Q: The target is the bacterial outer-membrane lipoprotein LolB: MRFLAAGTVALLFAACGAATEGIPPEALVVSARDAYVEARSVARSWDGAARLRYVEGEGVAATGVVAPEEGIWRFHYTALDRPQELVVEVSALETASAERPETSPPGYVIGDNALGASWIDSREVVEAIAAAGTAPAGPLSLLLVPTRPAQWVVRSAGDGRWRVHAETGELLSP

The starting nanobody, numbered sequentially along its chain, is: QVQLVESGGGLVQPGRSLRLSCAASGYDIRFSTLAWYRQAPGKQRELVASITGKGKTNYADSVKGRFTISRDNGKNTVYLQMNSLKPEDTAVYYCNVMLGFYWGQGTQVTVSS

Predicted starting complex, target first:
């Protein structure tokens, strides 16, 4: 919610909002897709041909979002003719990036595969898991990898483990 | 490259204490749930203790009251204080980050007379 200029409708909303860059921290939550908007912008500034290799989420709530100081999303980008990847870290409060030696998602061999535009949000991932009979308890770790098919890999502290088809939301075998 | 290096293991007599450390590099642990697992010969790896990014802890019943997990985000390090050690605590102890996605190589703890 950016301060929107002084239109009459904005005045009704902005009557509470002349100060409202500051949404209360507990209401400020970020899903993977929310974070991706920021990460993509940073990656395109780094390289116009940047390709998203994989995504990590840590401290993710059972609702599929991260709250201030509780979690983070990491987006791993590569680009042709660059020896290093760009990692973009997006929390509920800030975005940061760094070039680092290229990494692989843990436990997966992805070669030159990259994620396209068609993957479901982390909110939908946790909903799919809950609908299958066992709601995950947070905090969760999530990994989005460009396997074939692309998949979300989800883990919880109670040794919960799920894999979810990244485009359809179908639960896959562990 | 993510590296997790455990240290502090060794051979001790029953009733004694050890403190395990696990230093992470190439990975910021601030938001991670961190854990210690152990594996005794011929057994499956089991959770010993975990600590969330906000500091909430969980312990296996067999170590509750004797072991304490802690974290120092500034040193990018997780610890396991092990008091009142018993022979059944003998195992290779593994540090774990991101709920099982990253593992250390392990450190041996042997409790025997």
């Amino acid at each position: 919610m950016r301060f929107l200029a002084a239109g009459t409708v904005a005045l009704l909303f902005a009557a509470c909002g002349a100060a409202t860059e500051g949404i209360p921290p507990e209401a400020l939550v970020v899903s993977a897709r929310d974070a991706y908007v920021e990460a993509r912008s940073v990656a395109r500034s780094w390289d116009g041909a940047a390709r998203l290799r994989y995504v990590e989420g840590e401290g993710v709530a059972a609702t599929g979002v991260v709250a201030p100081e509780e979690g983070i999303w990491r987006f791993h980008y590569t680009a042709l003719d660059r020896p290093q990847e760009l990692v973009v870290e997006v929390s509920a409060l800030e975005t940061a990036s760094a070039e680092r030696p290229e990494t692989s998602p843990p436990g997966y061999v992805i070669g030159d595969n990259a994620l396209g535009a068609s993957w479901i949000d982390s909110r939908e991932v946790v909903e799919a898991i809950a609908a299958a009979g066992t709601a995950p308890a947070g905090p969760l770790s999530l990994l989005l990898v460009p396997t074939r098919p692309a998949q979300w890999v989800v883990r919880s502290a109670g040794d919960g483990r799920w894999r979810v088809h990244a485009e359809t939301g179908e639960l896959l075998s562990p | 490259q993510v590296q997790l290096v455990e240290s502090g293991g060794g051979l001790v007599q029953p009733g004694r204490s050890l403190r395990l450390s696990c230093a992470a590099s190439g990975y910021d642990i601030r938001f991670s749930t961190l854990a210690w697992y152990r594996q005794a010969p011929g057994k499956q790896r089991e959770l010993v203790a975990s600590i969330t990014g906000k500091g909430k802890t969980n312990y296996a019943d067999s170590v509750k009251g004797r072991f304490t997990i802690s974290r120092d985000n500034g040193k990018n390090t997780v610890y396991l204080q092990m008091n009142s050690l018993k022979p059944e605590d003998t195992a290779v102890y593994y540090c774990n980050v991101m709920l099982g996605f990253y593992w250390g190589q392990g450190t041996q703890v042997t409790v025997s007379s």

Where do they meet?

A: The site includes LolB strands bearing charged Glu56, Glu58, Arg74 and Arg155 and nonpolar Ile72, Leu143 and Val153, plus loop residues such as Glu70, Pro106 and Pro139. Every structure here, and every gain, loss or tie, is a computational estimate rather than a measurement.

Q: Take the starting design as the template, meaning the best so far. What does Phe101→Trp do in its CDR3?

A: Phe101 rests against LolB's Pro106, Ser141, Leu143, Val153 and Arg155. The variant ranks lower. Tryptophan keeps those partners and the binder's Met98 picks up target Leu143, so the contacts don't explain the loss.

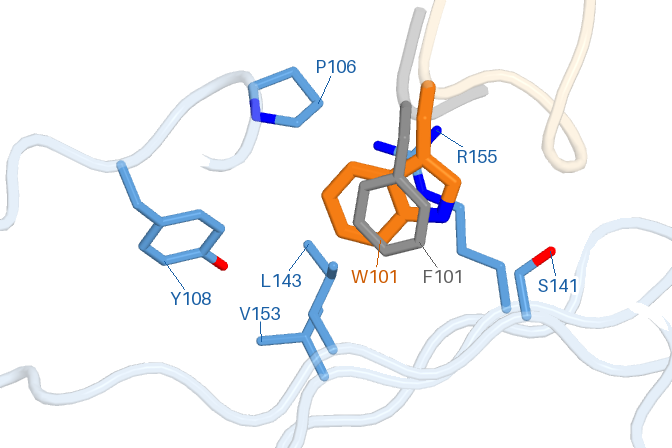
Phe101→Trp is shown near Pro106, Leu143 and Arg155, with the old side chain gray, the new one orange and target residues blue. In every panel, a dashed line is a polar contact in that particular model; some don't hold up in repeat predictions, and the text doesn't count them.

Q: What about Ser32→Phe, Met98→Phe and Leu99→Ser together?

A: In CDR1, Ser32 hydrogen-bonds to LolB's Glu58. In CDR3, Met98 lies against the target's Glu56, Glu58 and Ser141, and Leu99 against Leu140, Ser141 and residues 155–157. Predicted affinity falls sharply, and no reliable pose emerges. The two new rings may crowd the interface, but no swap can be singled out.

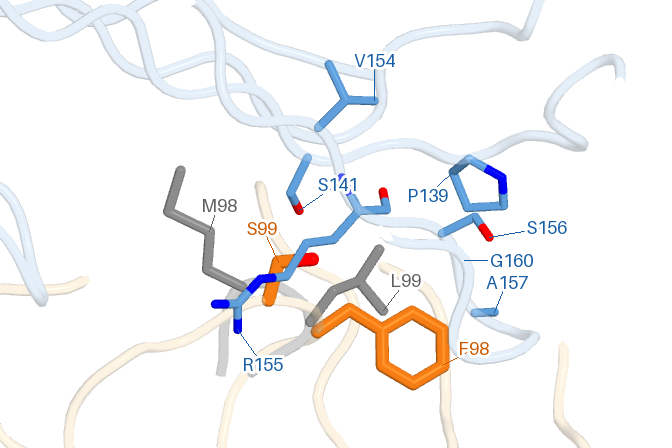
Leu99→Ser and Met98→Phe are overlaid on the earlier pose near LolB's Pro139, Ser141 and Arg155.

Q: And Tyr27→Leu, Leu99→Asn and Tyr102→Asp?

A: Tyr27 in CDR1 touches and hydrogen-bonds to LolB's Glu58 and Arg74, and Leu99 lies by its Ser141 and Arg155. Tyr102 in CDR3 hydrogen-bonds to target Glu56 and leans on Pro106. The set is computed to be very unfavorable, leaving the binder's placement uncertain. Aspartate could repel Glu56, though the effects are entangled.

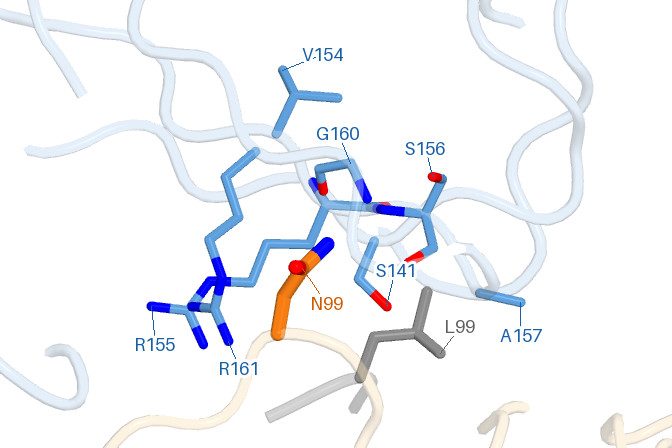
Leu99→Asn is superimposed on the earlier pose beside LolB's Ser141, Arg155 and Ala157.

Q: How does Tyr102→Trp fare alone?

A: It replaces the ring contacting LolB's Glu56 and Pro106, and ranks far lower, without a dependable pose. Tyrosine's particular shape and hydroxyl may both matter here.

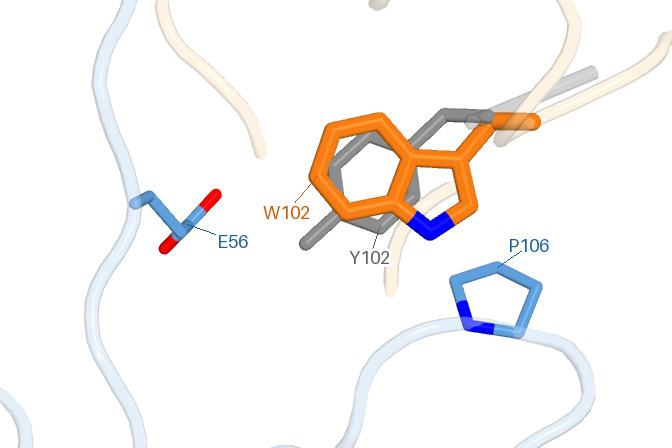
Tyr102→Trp appears with LolB's Glu56 and Pro106.

Q: What happens with Tyr27→Arg?

A: The tyrosine sits against LolB's Glu58 and Arg74. The modelled interaction gets stronger, and this variant becomes the template. Arg27 forms salt bridges with target Glu56 and Glu58, which probably outweigh having the positive Arg74 close by.

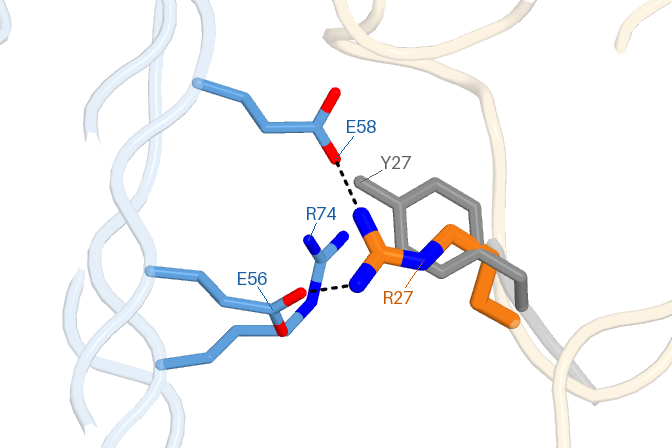
Tyr27→Arg is drawn among LolB's Glu56, Glu58 and Arg74.

Q: Suppose that template takes Asp28→Asn, Ser32→Gly and Gly100→Ile?

A: Asp28 and Gly100 make backbone hydrogen bonds with LolB's Arg74 and Arg155, respectively, while Ser32 bonds to its Glu58. The combination is predicted to be strongly deleterious and yields no trustworthy pose. Losing the serine hydroxyl or crowding the glycine's position could each contribute.

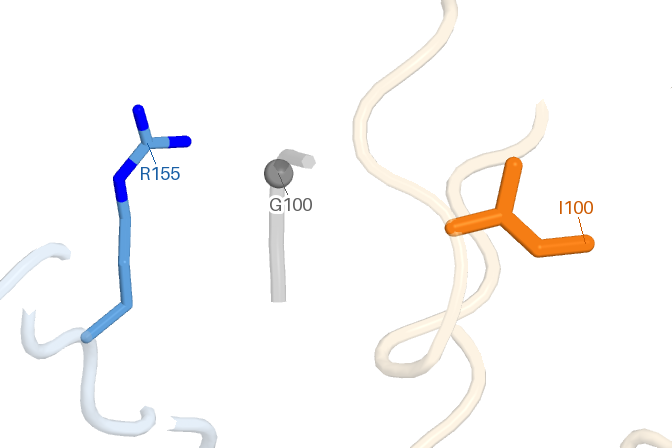
Gly100→Ile is laid onto the earlier pose next to LolB's Arg155.

Q: What about Tyr102→Ser?

A: This changes the residue meeting LolB's Glu56 and Pro106. Predicted affinity falls steeply, and the binder finds no convincing placement. Serine has a hydroxyl but probably cannot reach as far or cover the proline.

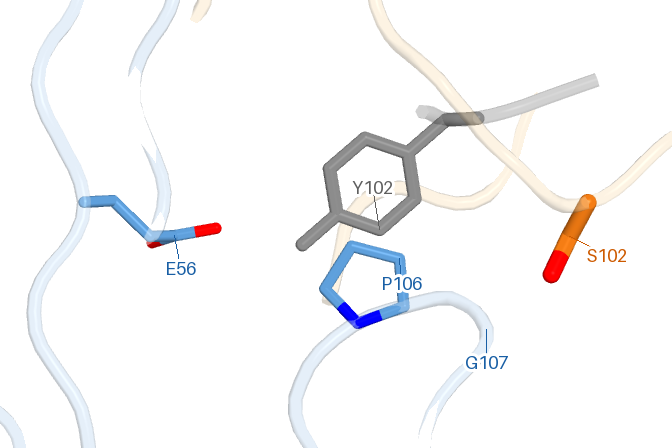
Tyr102→Ser is overlaid on the earlier pose near LolB's Glu56 and Pro106.

Q: And Lys56→Arg in the binder's CDR2?

A: Lys56 has no lasting contact with the target. The swap is predicted to be neutral and is not kept. Arginine only grazes LolB's Gly138 and Pro139, and the binder's Arg27 now rests on target Arg74. Position 56 seems peripheral.

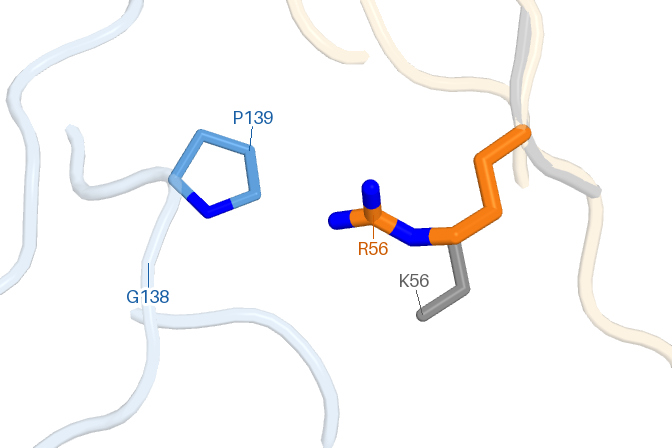
Lys56→Arg is shown beside LolB's Gly138 and Pro139.

Q: How do Lys54→His, Met98→Lys and Phe101→Leu do together?

A: Lys54 in CDR2 forms a salt bridge with LolB's Glu70, Met98 lies by its Glu56 and Glu58, and Phe101 covers the patch around Leu143. The variant ranks much lower, with its pose unresolved. A lost charge pair, a newly buried charge and a missing ring are all possible causes.

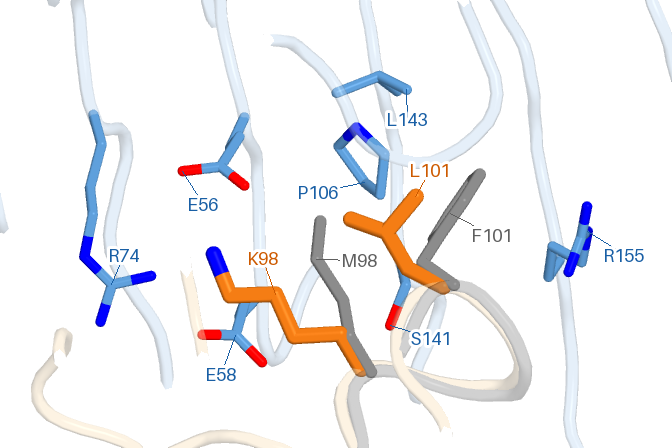
Phe101→Leu and Met98→Lys are placed on the earlier pose near LolB's Glu56, Glu58, Leu143 and Arg155.

Q: What does Phe101→Tyr do?

A: It adds a hydroxyl to the ring touching LolB's Pro106, Ser141, Leu143, Val153 and Arg155. The modelled interaction gets much weaker. Tyrosine loses Ser141 and Val153 while keeping the rest. Since tryptophan also ranks lower, this patch seems to suit phenylalanine's size and nonpolar edge.

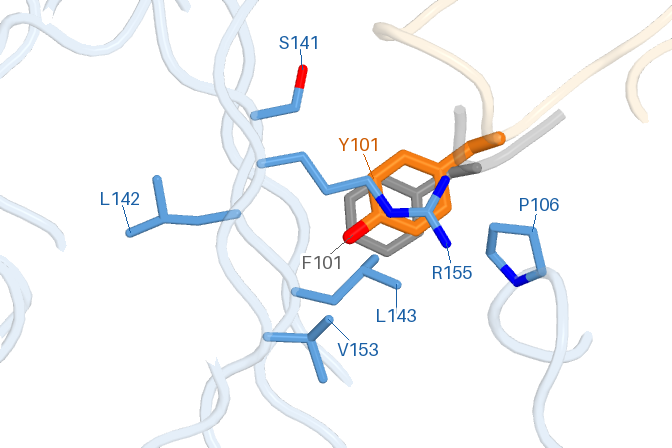
Phe101→Tyr is drawn with LolB's Pro106, Ser141, Leu143, Val153 and Arg155.

Q: And Asp28→Ser, Gly53→Ser and Leu99→Asn?

A: Asp28 has its backbone bond with LolB's Arg74, Gly53 in CDR2 has no stable partner, and Leu99 lies along target Leu140, Ser141 and residues 155–157. Predicted affinity rises, and all three enter the template.

Asn99 hydrogen-bonds to LolB's Ser141 and the backbones of Pro139 and Ala157, while Ser28 and Ser53 just brush its Arg74 and Glu70. The binder's Gln1 and Arg27 also gain contact with target Thr103 and Arg74. An amide satisfying polar groups that leucine cannot is a plausible reason, but it is not isolated. Leu99→Asn also belongs to the earlier, very unfavorable trio, so a group's outcome need not describe each member.

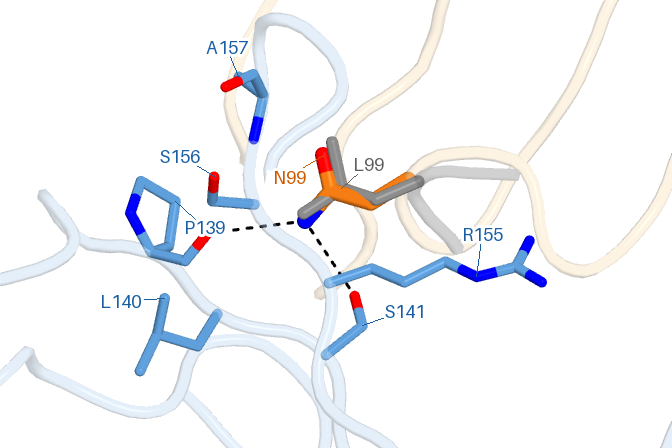
Leu99→Asn appears among LolB's Pro139, Ser141 and Ala157.

Q: From there, what about Arg30→Asn, Phe31→Thr and Phe101→Glu?

A: In CDR1, Arg30 skims LolB's Glu69, while Phe31 lies over target residues 69–72 and makes a backbone hydrogen bond with Gly59. Phe101 covers the Leu143 patch. These swaps are computed to be highly unfavorable, with no credible pose. Removing two rings and putting a charge on a largely nonpolar patch may be responsible.

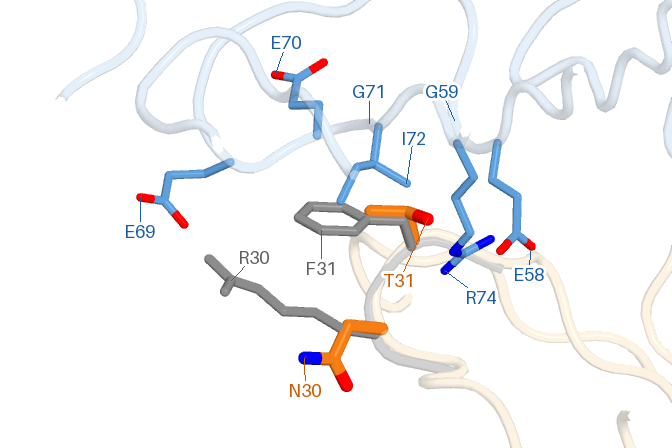
Phe31→Thr and Arg30→Asn are superimposed on the earlier pose near LolB's Gly59, Glu69 and Ile72.

Q: What happens with Met98→Tyr?

A: Methionine fits against LolB's Glu56, Glu58 and Ser141. This variant ranks far lower. The binder shifts, and Tyr98 meets target Pro139 instead. Its Phe31 stops packing on LolB residues 69–71, gaining a backbone bond with Gly71 and contact with Ser91, and its Arg30 pairs with target Glu94. A rigid ring probably cannot fit where flexible methionine does.

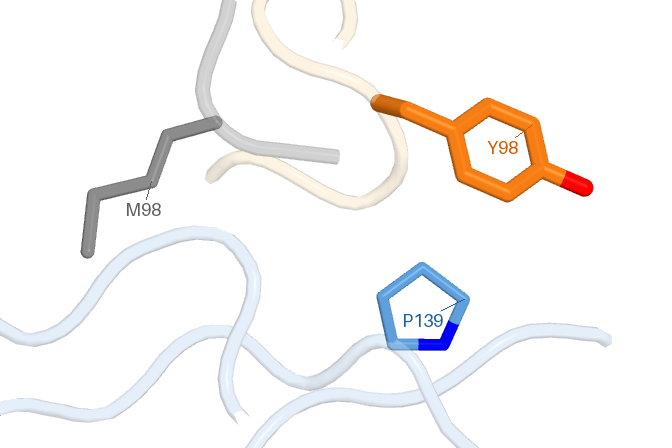
Met98→Tyr is shown by LolB's Pro139, with the old binder laid onto the new pose.

Q: And Ser32→Thr?

A: Serine hydrogen-bonds to LolB's Glu58. Predicted affinity is essentially unchanged, so the template stays. Threonine keeps the bond, and its extra methyl appears tolerated.

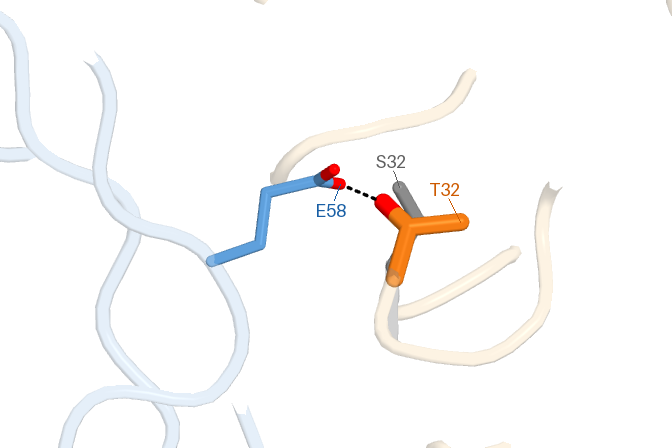
Ser32→Thr is drawn next to LolB's Glu58.

Q: How about Arg30→Lys?

A: Arginine makes only glancing contact with LolB's Glu69. The variant ranks about level and is set aside. Lysine has no persistent partner, suggesting that this contact contributes little.

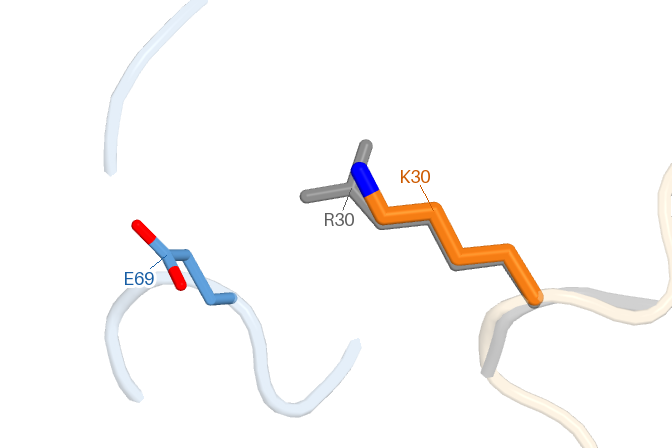
Arg30→Lys appears near LolB's Glu69.

Q: What do Ser28→Leu, Arg30→Ala and Phe31→His do?

A: Ser28 and Arg30 lightly touch LolB's Arg74 and Glu69, while Phe31 spans its residues 69–72 and bonds to Gly59. The set is predicted to be deleterious. His31 retains only target Ile72, Leu28 still brushes Arg74, and Ala30 has no steady partner. The binder's Ser53 gains a hydrogen bond to Glu70, but Arg27 stops packing on Arg74. Reduced coverage by the smaller, more polar ring is a likely cause, though not an isolated one.

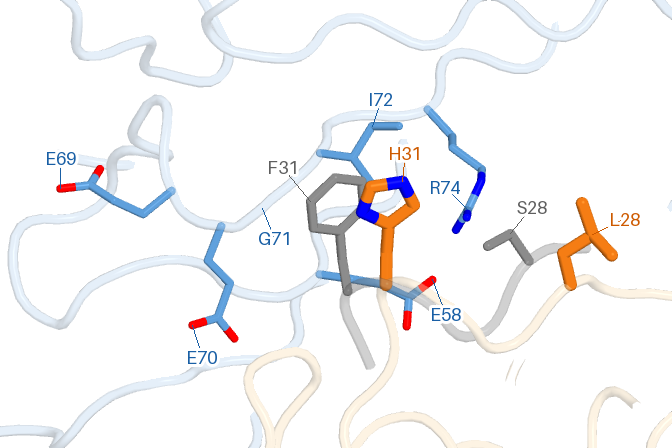
Phe31→His and Ser28→Leu are shown near LolB's Glu69, Glu70, Ile72 and Arg74.

Q: Which design is best overall?

A: The one carrying Tyr27→Arg, Asp28→Ser, Gly53→Ser and Leu99→Asn ranks far higher than the start, with a confidently predicted interface. Its sequence is: QVQLVESGGGLVQPGRSLRLSCAASGRSIRFSTLAWYRQAPGKQRELVASITSKGKTNYADSVKGRFTISRDNGKNTVYLQMNSLKPEDTAVYYCNVMNGFYWGQGTQVTVSS

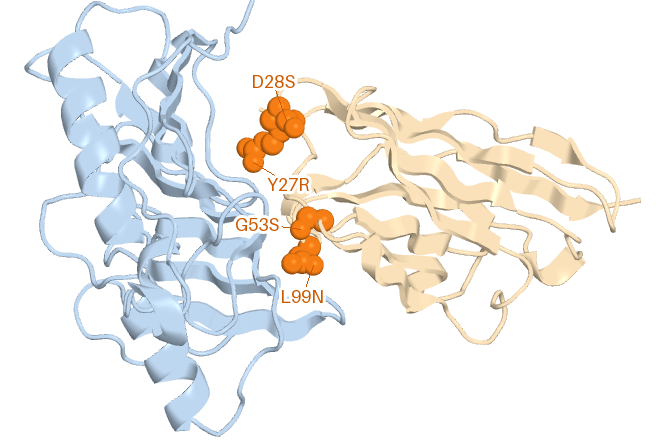
The final complex has LolB in pale blue and the nanobody in pale orange, with side chains that differ from the start as orange spheres.

Q: What does this target want from a binder?

A: The predictions favor arginine at binder position 27, facing LolB's Glu56 and Glu58, and a small hydroxyl side chain at 32 for Glu58. In CDR3 they favor flexible Met98, Phe101 on the Leu143 patch and Tyr102 against Pro106. Asn99 beside target Ser141, Phe31 over residues 69–72, Lys54 paired with Glu70 and Gly100 against Arg155 also carry the modelled interface, although they are only varied in groups.

Binder positions 30 and 56 accept either lysine or arginine. The predictions argue against tyrosine at 98, larger or more polar rings at 101, and trading Tyr102 for tryptophan or serine.